Scientist: The target is a metal-dependent transcriptional regulator from Eubacteriales, possibly just one domain: MISKSQEEYLKTMYVLKIKNGEIRVTDIAESLNISKPSVTKAINNLKGLDLVNNKTYGKIELTDKGSDIAKKVLEAYDISYVFLKDVLGLDEEKARKEAEKLKLTMEDYTLNSLAKYVHKVLNLNELNCNYDIAQERCRTCKRRVND

The starting design is an 83-residue minibinder: GLSEEEKLALVSKIAEEILDEAWDDFMFYMFYVKDNPEDVEADPEEIAKLKAEYDYYYALIEAKVPENGLTAQDLENFFASFQ

Predicted starting complex, target first:
């Protein structure tokens, strides 16, 4: 079981790889507004969990396991955001802020129930995120590239 | 004096200021190249450049440490904290 902080690191790394083509400690530190030593320690722990590897010069990479976790965090964010923004009617800034808080609190069962409710209320076959109700998970995370 | 926690924080500040954008390359050399260069997937010219930059920045950090009332052991303790 990994911590919520570790899930946030994996999500941040996933997004940075897509946005920048590479993952750097300096970019993670800036993104999370934390020190480079703290990021370095976190990455070393994630390597010990086989979620990250860094054996090639200049290449911090997510493993398949790490990428899967990152995608699940993004899926949870997307569903939370759509609920807050489009069901509850929060403005965009508040919905983004609150969705960042909600994304790490829900177990898969709760998240799936929320997604089903959101789709029903908004009369959607599929959300503007990549969440697939039939499979109870998102198919892709391409939307996160543009955040 | 300073507590061990305060000493680590001061070394961290010195290292961050000196390394800045070189942080990633420095830490990569220290933890993955220095003791096991044959395990790294990079050409010899890149390894030589990493070593030269590592030596340069390590010397700068090492020189700055005593200016702040810290010792070589405090610097060693800081880098050991990543393992």
């Amino acid at each position: 079981m990994i911590s919520k902080s570790q899930e946030e690191y994996l999500k941040t790394m996933y997004v940075l790889k897509i946005k920048n083509g590479e993952i750097r400690v300096t970019d993670i530190a800036e993104s999370l507004n934390i020190s480079k030593p703290s990021v370095t320690k976190a990455i070393n722990n994630l390597k010990g969990l086989d979620l990250v590897n860094n054996k090639t010069y200049g290449k911090i990479e997510l493993t398949d396991k790490g990428s899967d976790i990152a995608k699940k965090v993004l899926e949870a964010y997307d569903i939370s955001y759509v609920f807050l923004k489009d069901v509850l009617g929060l403005d965009e800034e508040k919905a983004r802020k609150e969705a960042e808080k909600l994304k790490l609190t829900m177990e898969d069962y709760t998240l799936n129930s929320l997604a089903k409710y959101v789709h029903k209320v908004l009369n959607l076959n599929e959300l503007n995120c990549n969440y697939d109700i039939a499979q109870e998970r998102c198919r892709t995370c391409k939307r996160r590239v543009n955040d | 004096g300073l507590s061990e926690e305060e000493k680590l924080a001061l070394v961290s500040k010195i290292a961050e200021e000196i390394l800045d954008e070189a942080w990633d390359d420095f830490m990569f050399y220290m933890f993955y190249v220095k003791d096991n260069p044959e395990d790294v997937e990079a050409d010899p010219e890149e390894i030589a450049k990493l070593k030269a930059e590592y030596d340069y920045y390590y010397a700068l950090i090492e020189a700055k440490v005593p200016e702040n009332g810290l010792t070589a052991q405090d610097l060693e303790n800081f880098f050991a904290s990543f393992q």

Where do they meet?

Colleague: The target offers a helical surface around Val25, Pro37 and Thr40, with positive charges at Arg24, Lys36 and Lys47, and a loop that includes Asn54 through Gly58. The binder covers this site with its second helix, helped by its other helices and loops. Nothing here is measured in a lab: structures and outcomes alike are computed.

Scientist: The first trial puts aspartate in place of Tyr32, a second-helix residue resting against the target's Lys47. Before I order it, is it predicted to bind better or worse?

Colleague: Better, and it becomes the working design. Asp32 forms a salt bridge with target Lys47 and a hydrogen bond to target Asn54. A carboxylate probably suits this polar, positive spot better than a ring.

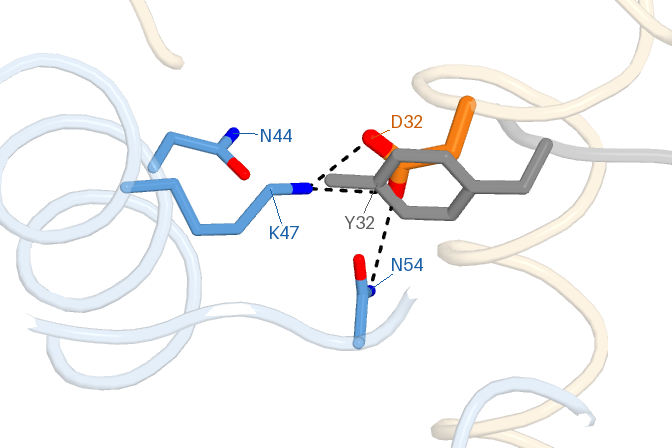
Aspartate (orange) in place of binder Tyr32 (gray), with target Asn44, Lys47 and Asn54 (blue). In every panel, a dashed line is a polar contact in that particular model; the text counts only contacts that most of the models share.

Scientist: Say we put glutamate in place of Met27, arginine in place of Phe31 and tyrosine in place of Phe82. Met27 contacts target Thr40, Phe31 grazes target Thr40 and Asn44, and Phe82 meets target Pro37. Gain, loss or no real change?

Colleague: A large predicted loss, with no reliable bound arrangement. Making three hydrophobic positions more polar may spoil the packing, but no single replacement can be blamed.

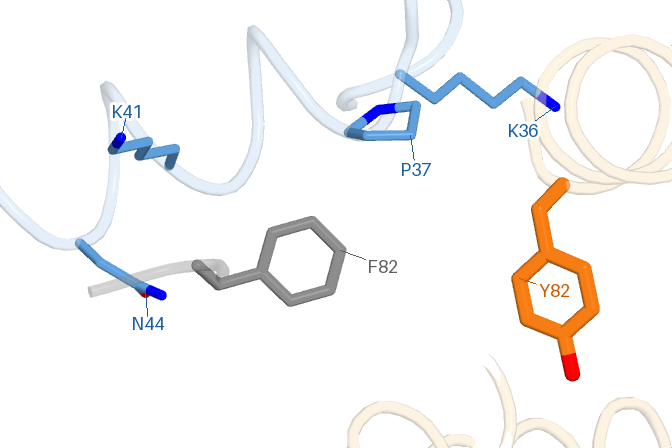
Tyrosine in place of Phe82, overlaid on the earlier pose with target Lys36, Pro37, Lys41 and Asn44.

Scientist: With leucine in place of Phe82, the fourth-helix ring on target Pro37, do we lose affinity?

Colleague: No, we are predicted to gain it, so Leu82 joins Asp32 in the working design. It touches target Pro37 and Thr40, and its backbone hydrogen-bonds to target Asn44. The smaller, branched side chain seems to fit more comfortably.

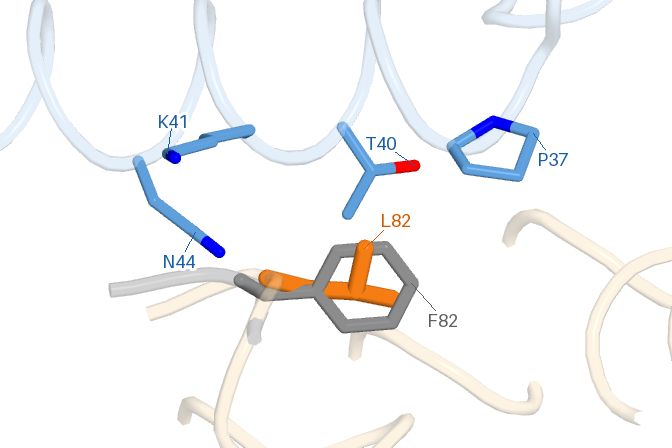
Leucine in place of Phe82, with target Pro37, Thr40, Lys41 and Asn44.

Scientist: Tyrosine in place of Asp32 removes the acid paired with target Lys47 and Asn54. Is that reversal predicted to bind more strongly?

Colleague: No, it appears to bind more weakly, and Asp32 stays. The tyrosine lies against both residues and hydrogen-bonds to target Asn44, and nearby binder residues gain packing. Apparently those contacts cannot make up for the salt bridge.

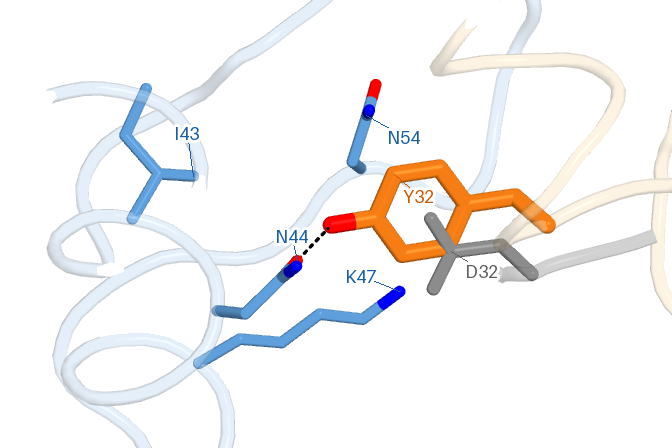
Tyrosine in place of Asp32, with target Ile43, Asn44, Lys47 and Asn54.

Scientist: Next come phenylalanine in place of Ser12, aspartate in place of Glu21 and asparagine in place of Trp23. Ser12 brushes target Pro37, and Glu21 brushes target Arg24. Trp23 nestles against the target's Val25, Lys36 and Pro37 and hydrogen-bonds to its Thr40. Is binding unchanged?

Colleague: No, predicted binding goes down sharply, and the binder's placement becomes uncertain. Asparagine cannot cover the surface that tryptophan does, which is a plausible cause, although this trial doesn't isolate it.

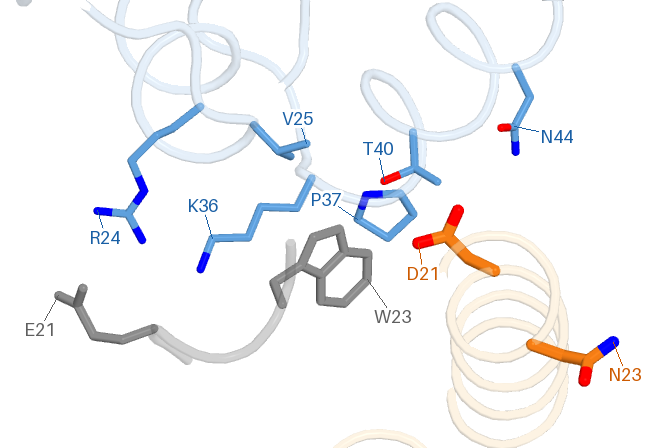
Aspartate in place of Glu21 and asparagine in place of Trp23, overlaid on the earlier pose with target Arg24, Val25, Lys36, Pro37 and Thr40.

Scientist: Judge serine in place of Phe28, whose ring reaches from the second helix to target Asn54 and Gly58. Does binding drop?

Colleague: Yes, it drops steeply in the prediction, and no dependable pose emerges. Serine is probably too small to fill the space against the target's loop, where glycine leaves the backbone accessible to a flat ring.

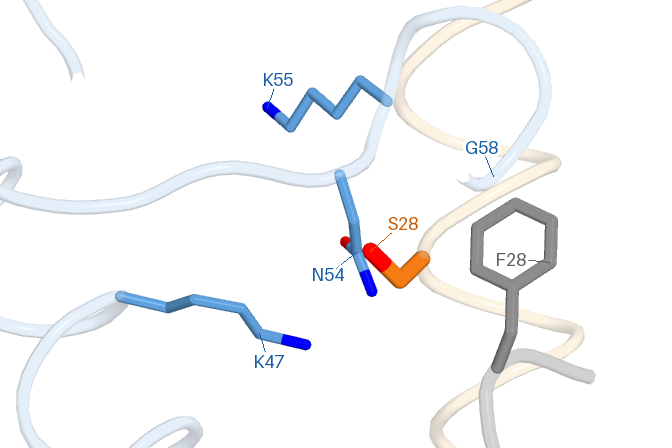
Serine in place of Phe28, overlaid on the earlier pose with target Lys47, Asn54, Lys55 and Gly58.

Scientist: Suppose I order arginine in place of Phe31 alone, where the ring only skims target Thr40 and Asn44. Better or worse than the working design?

Colleague: Predicted binding is far worse. Arg31 settles against target Asn44, and other binder residues gain packing, so the contacts don't explain it. A positive charge may be unwelcome near target Lys47.

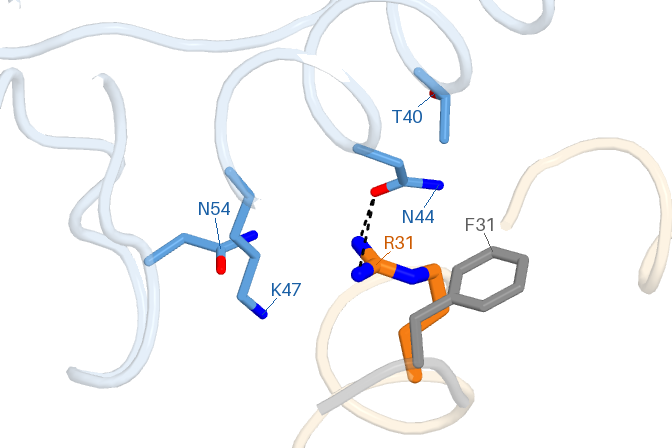
Arginine in place of Phe31, with target Thr40, Asn44, Lys47 and Asn54.

Scientist: Say we engineer tryptophan in place of Asp20, a loop residue whose backbone hydrogen-bonds to target Lys36. Gain, loss or no real change?

Colleague: A large computed loss. The binder shifts, Trp20 finds no lasting contact, and binder Asp24 comes away from target Arg24. The bulky ring may be hard to accommodate in the earlier arrangement.

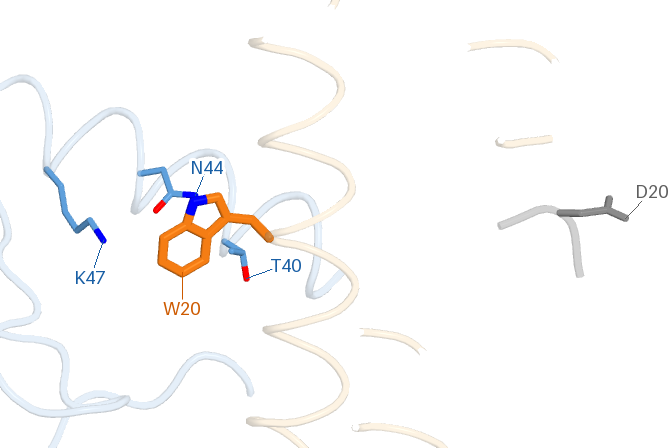
Tryptophan in place of Asp20, with the old binder overlaid on the new pose and target Thr40, Asn44 and Lys47 drawn.

Scientist: Glu16, in the binder's first helix, leans on target Pro37. With histidine in place of Glu16, do we lose affinity?

Colleague: Yes, predicted affinity falls a long way, leaving no trustworthy pose to inspect. Glutamate's reach and negative charge may matter beside target Lys36, but that is tentative.

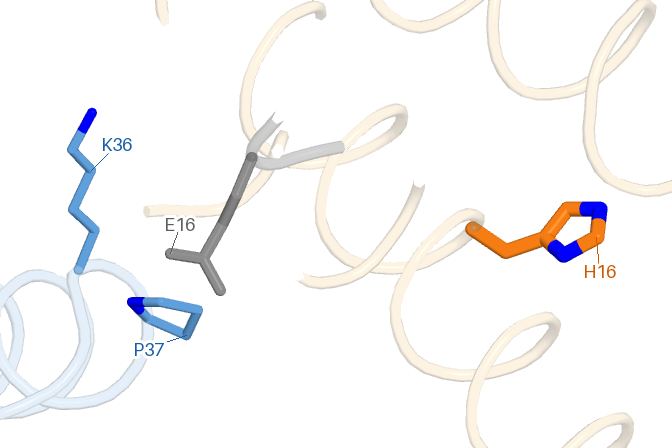
Histidine in place of Glu16, overlaid on the earlier pose with target Lys36 and Pro37.

Scientist: Now take aspartate in place of Glu41, alanine in place of Phe78 and arginine in place of Leu82. Glu41, in a loop, makes backbone-to-backbone hydrogen bonds with target Lys55 and Tyr57 and also bonds to target Thr56. The other two share target Pro37, with Leu82 also reaching Thr40 and Asn44 there. Is stronger binding predicted?

Colleague: No, it appears far weaker, with no convincing placement. Shortening the loop's acid while stripping hydrophobic cover from the fourth helix could disturb two patches at once, and their effects can't be separated.

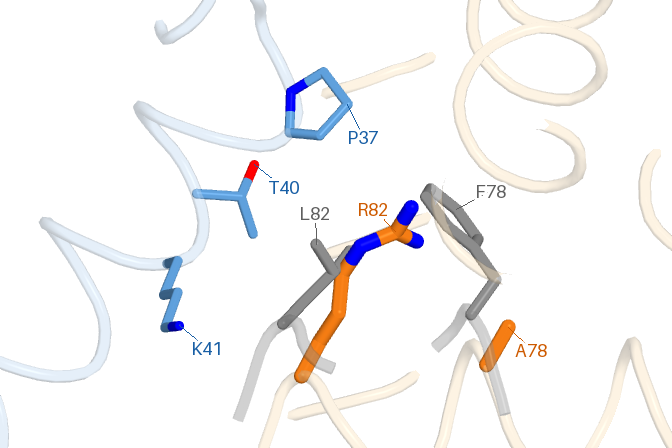
Arginine in place of Leu82 and alanine in place of Phe78, with target Pro37, Thr40 and Lys41.

Scientist: Asp24, in the binder's second helix, touches target Arg24 and Val25 and hydrogen-bonds to that valine's backbone. Does leucine in place of Asp24 leave binding unchanged?

Colleague: No, modelled binding goes down heavily. Leucine contacts target Val25 and Ile60, but its side chain cannot accept a hydrogen bond. The target's backbone probably needs a polar partner here.

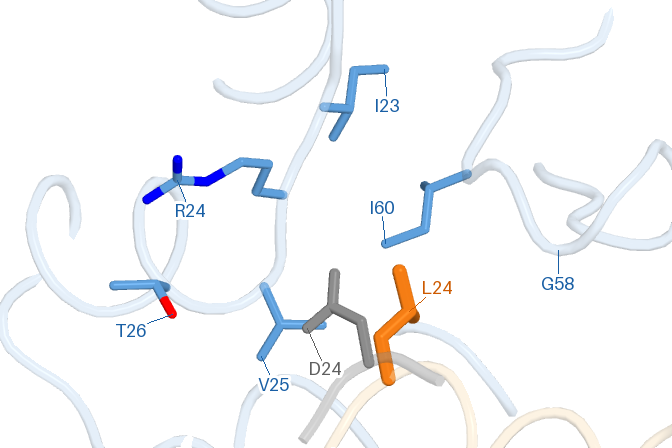
Leucine in place of Asp24, with target Arg24, Val25, Thr26 and Ile60.

Scientist: Judge leucine in place of Phe31, that second-helix ring at the edge of target Thr40 and Asn44. Does binding drop?

Colleague: No, it is predicted to hold steady, and the working design keeps Phe31. Leucine touches the same pair just as lightly. Binder Glu16 gains a hydrogen bond to the backbone of target Lys36, while binder Met27 and Phe28 lose some packing. Given the arginine result, hydrophobic character may count for more here than the ring.

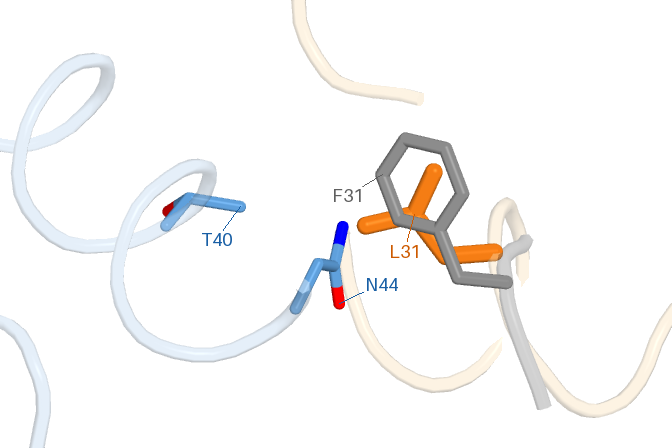
Leucine in place of Phe31, with target Thr40 and Asn44.

Scientist: The binder's terminal Gln83 hardly reaches target Asn44 and Asn45. If I order glutamate in place of Gln83, should I expect better or worse?

Colleague: Neither: predicted binding is about the same, so Gln83 stays. Glutamate is equally peripheral, which probably explains the tolerance, even though binder Asp24 loses its packing against target Arg24.

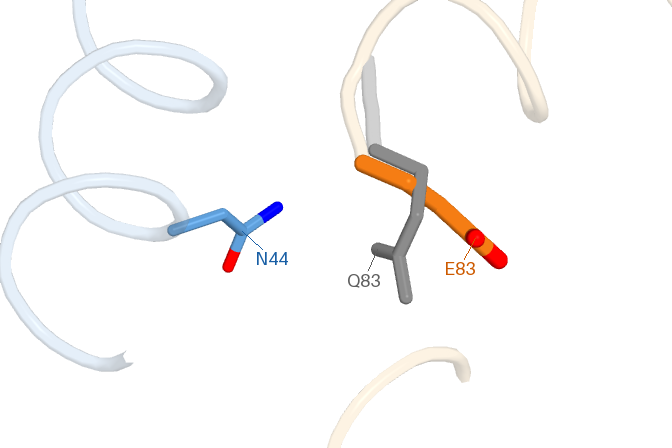
Glutamate in place of Gln83, with target Asn44.

Scientist: Say we introduce valine in place of Glu21, a loop residue in only glancing contact with target Arg24. Gain, loss or no real change?

Colleague: A large predicted loss, and the pose becomes unreliable. So faint a contact doesn't account for that. Perhaps the acid attracts the arginine at a distance, or valine's branching strains the binder's loop.

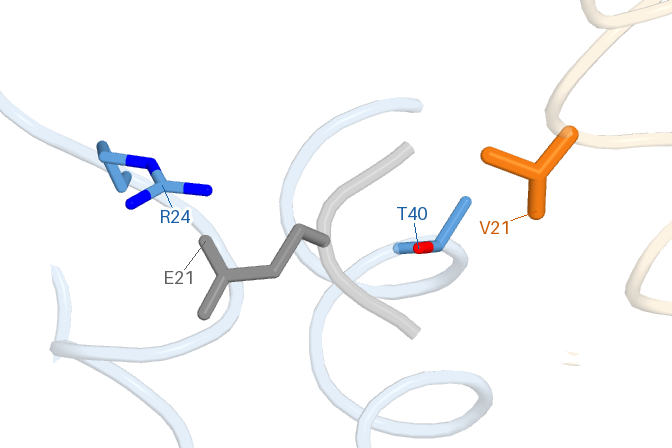
Valine in place of Glu21, overlaid on the earlier pose with target Arg24 and Thr40.

Scientist: Consider tyrosine in place of Phe28, threonine in place of Asp43 and tryptophan in place of Glu46. Phe28 lies on target Asn54 and Gly58, loop residue Asp43 has no consistent partner, and third-helix Glu46 grazes target Tyr57. Do we lose affinity?

Colleague: No, the prediction is a gain, and all three enter the working design. Tyr28 keeps the ring's contacts and adds hydrogen bonds to the backbone of target Asn54 and Lys55. Thr43 hydrogen-bonds through its backbone to target Tyr57, Trp46 rests against that tyrosine, and binder Glu41 gains packing against target Lys55 and Thr56. Together they seem to hold the target's loop more fully, though none can take individual credit.

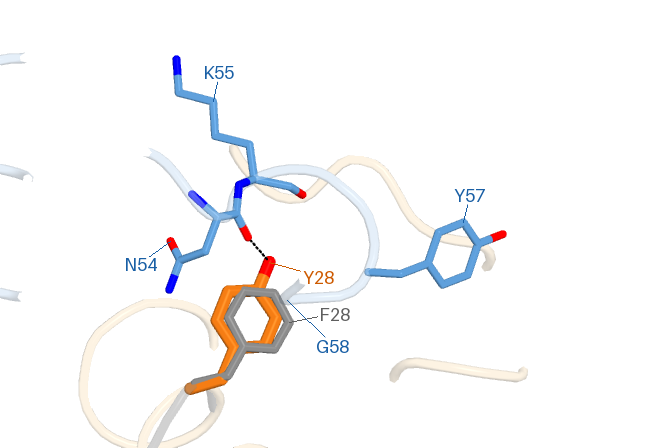
Tyrosine in place of Phe28, with target Asn54, Lys55, Tyr57 and Gly58.

Scientist: Is leucine in place of Asp20, whose backbone bonds to target Lys36, predicted to bind more strongly?

Colleague: No, it appears comparable, and Asp20 is retained. Leu20 keeps the same backbone hydrogen bond. That suggests the charge is dispensable, and that tryptophan's difficulty is size or shape.

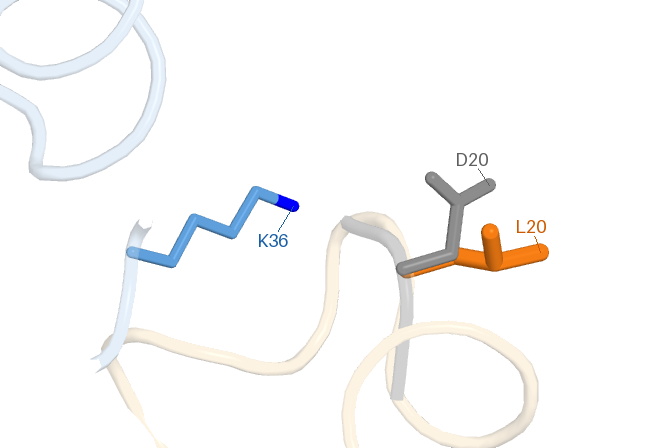
Leucine in place of Asp20, with target Lys36.

Scientist: Binder Asp24 now forms a salt bridge with target Arg24, besides touching target Val25 and bonding to its backbone. In this setting, does leucine in place of Asp24 leave binding unchanged?

Colleague: No, computed binding goes down. Leucine reaches target Ile60, but both polar links disappear, and binder Trp23 loses contact with target Val25. Again, hydrophobic contact seems a poor exchange for the carboxylate.

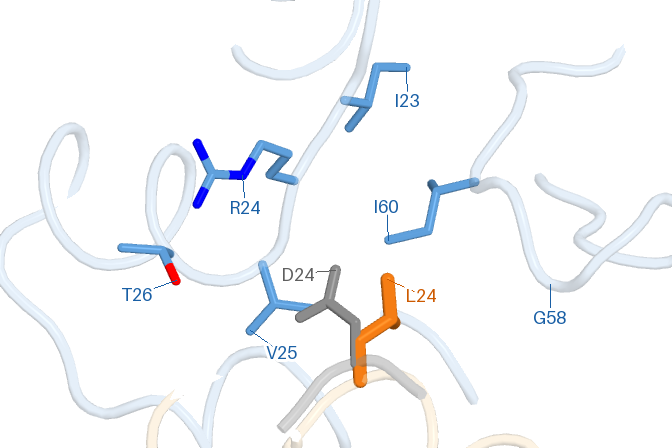
Leucine in place of Asp24, with target Ile23, Arg24, Val25 and Ile60.

Scientist: Judge glycine in place of Leu82, which covers target Pro37 and Thr40 and bonds through its backbone to target Asn44. Does binding drop?

Colleague: Yes, it is expected to drop. Glycine merely brushes target Lys41. Having no side chain, it gives up the packing and may also loosen the end of the helix.

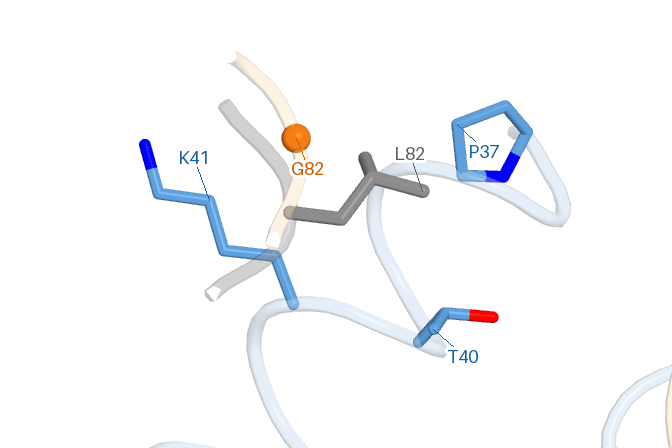
Glycine in place of Leu82, with target Pro37, Thr40 and Lys41.

Scientist: Which design comes out best overall?

Colleague: The one carrying Tyr28, Asp32, Thr43, Trp46 and Leu82. It is predicted to bind far better than the start, with a confidently modelled interface. Its sequence is: GLSEEEKLALVSKIAEEILDEAWDDFMYYMFDVKDNPEDVEATPEWIAKLKAEYDYYYALIEAKVPENGLTAQDLENFFASLQ

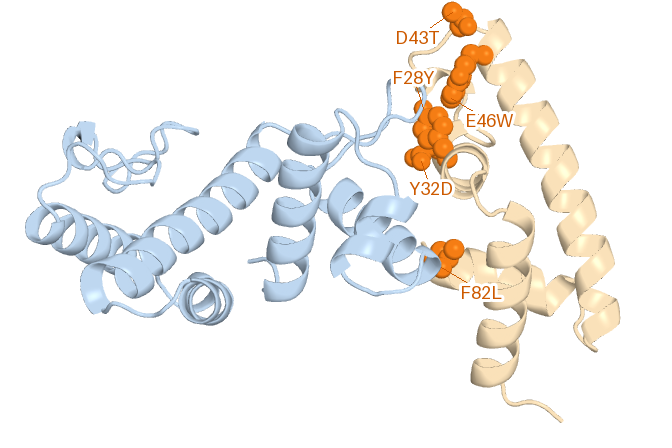
The whole final complex, with the target pale blue, the binder pale orange and side chains that differ from the start as orange spheres.

Scientist: So what does this target want from a binder?

Colleague: The predictions favor a hydrophobic center flanked by well-placed acids. Binder Trp23, Met27, Phe78 and Leu82 cover the target's Pro37 and Thr40 patch. Of those positions, only 82 is varied alone, and leucine does better there than phenylalanine or glycine. Binder Asp24 and Asp32 each combine a hydrogen bond with a salt bridge, to target Arg24 and Lys47 respectively.

Along the target's loop, they favor an aromatic ring at binder position 28, with Tyr28, Thr43 and Trp46 preferred as a group and binder Glu41 pairing backbone to backbone. Binder Glu16 and Glu21 also look worth keeping despite their modest contacts.

The binder appears to tolerate leucine at 20 or 31 and glutamate at 83. The predictions argue against tryptophan's bulk at 20, arginine at 31, very small residues at 28 or 82, and trading either salt-bridging aspartate for packing.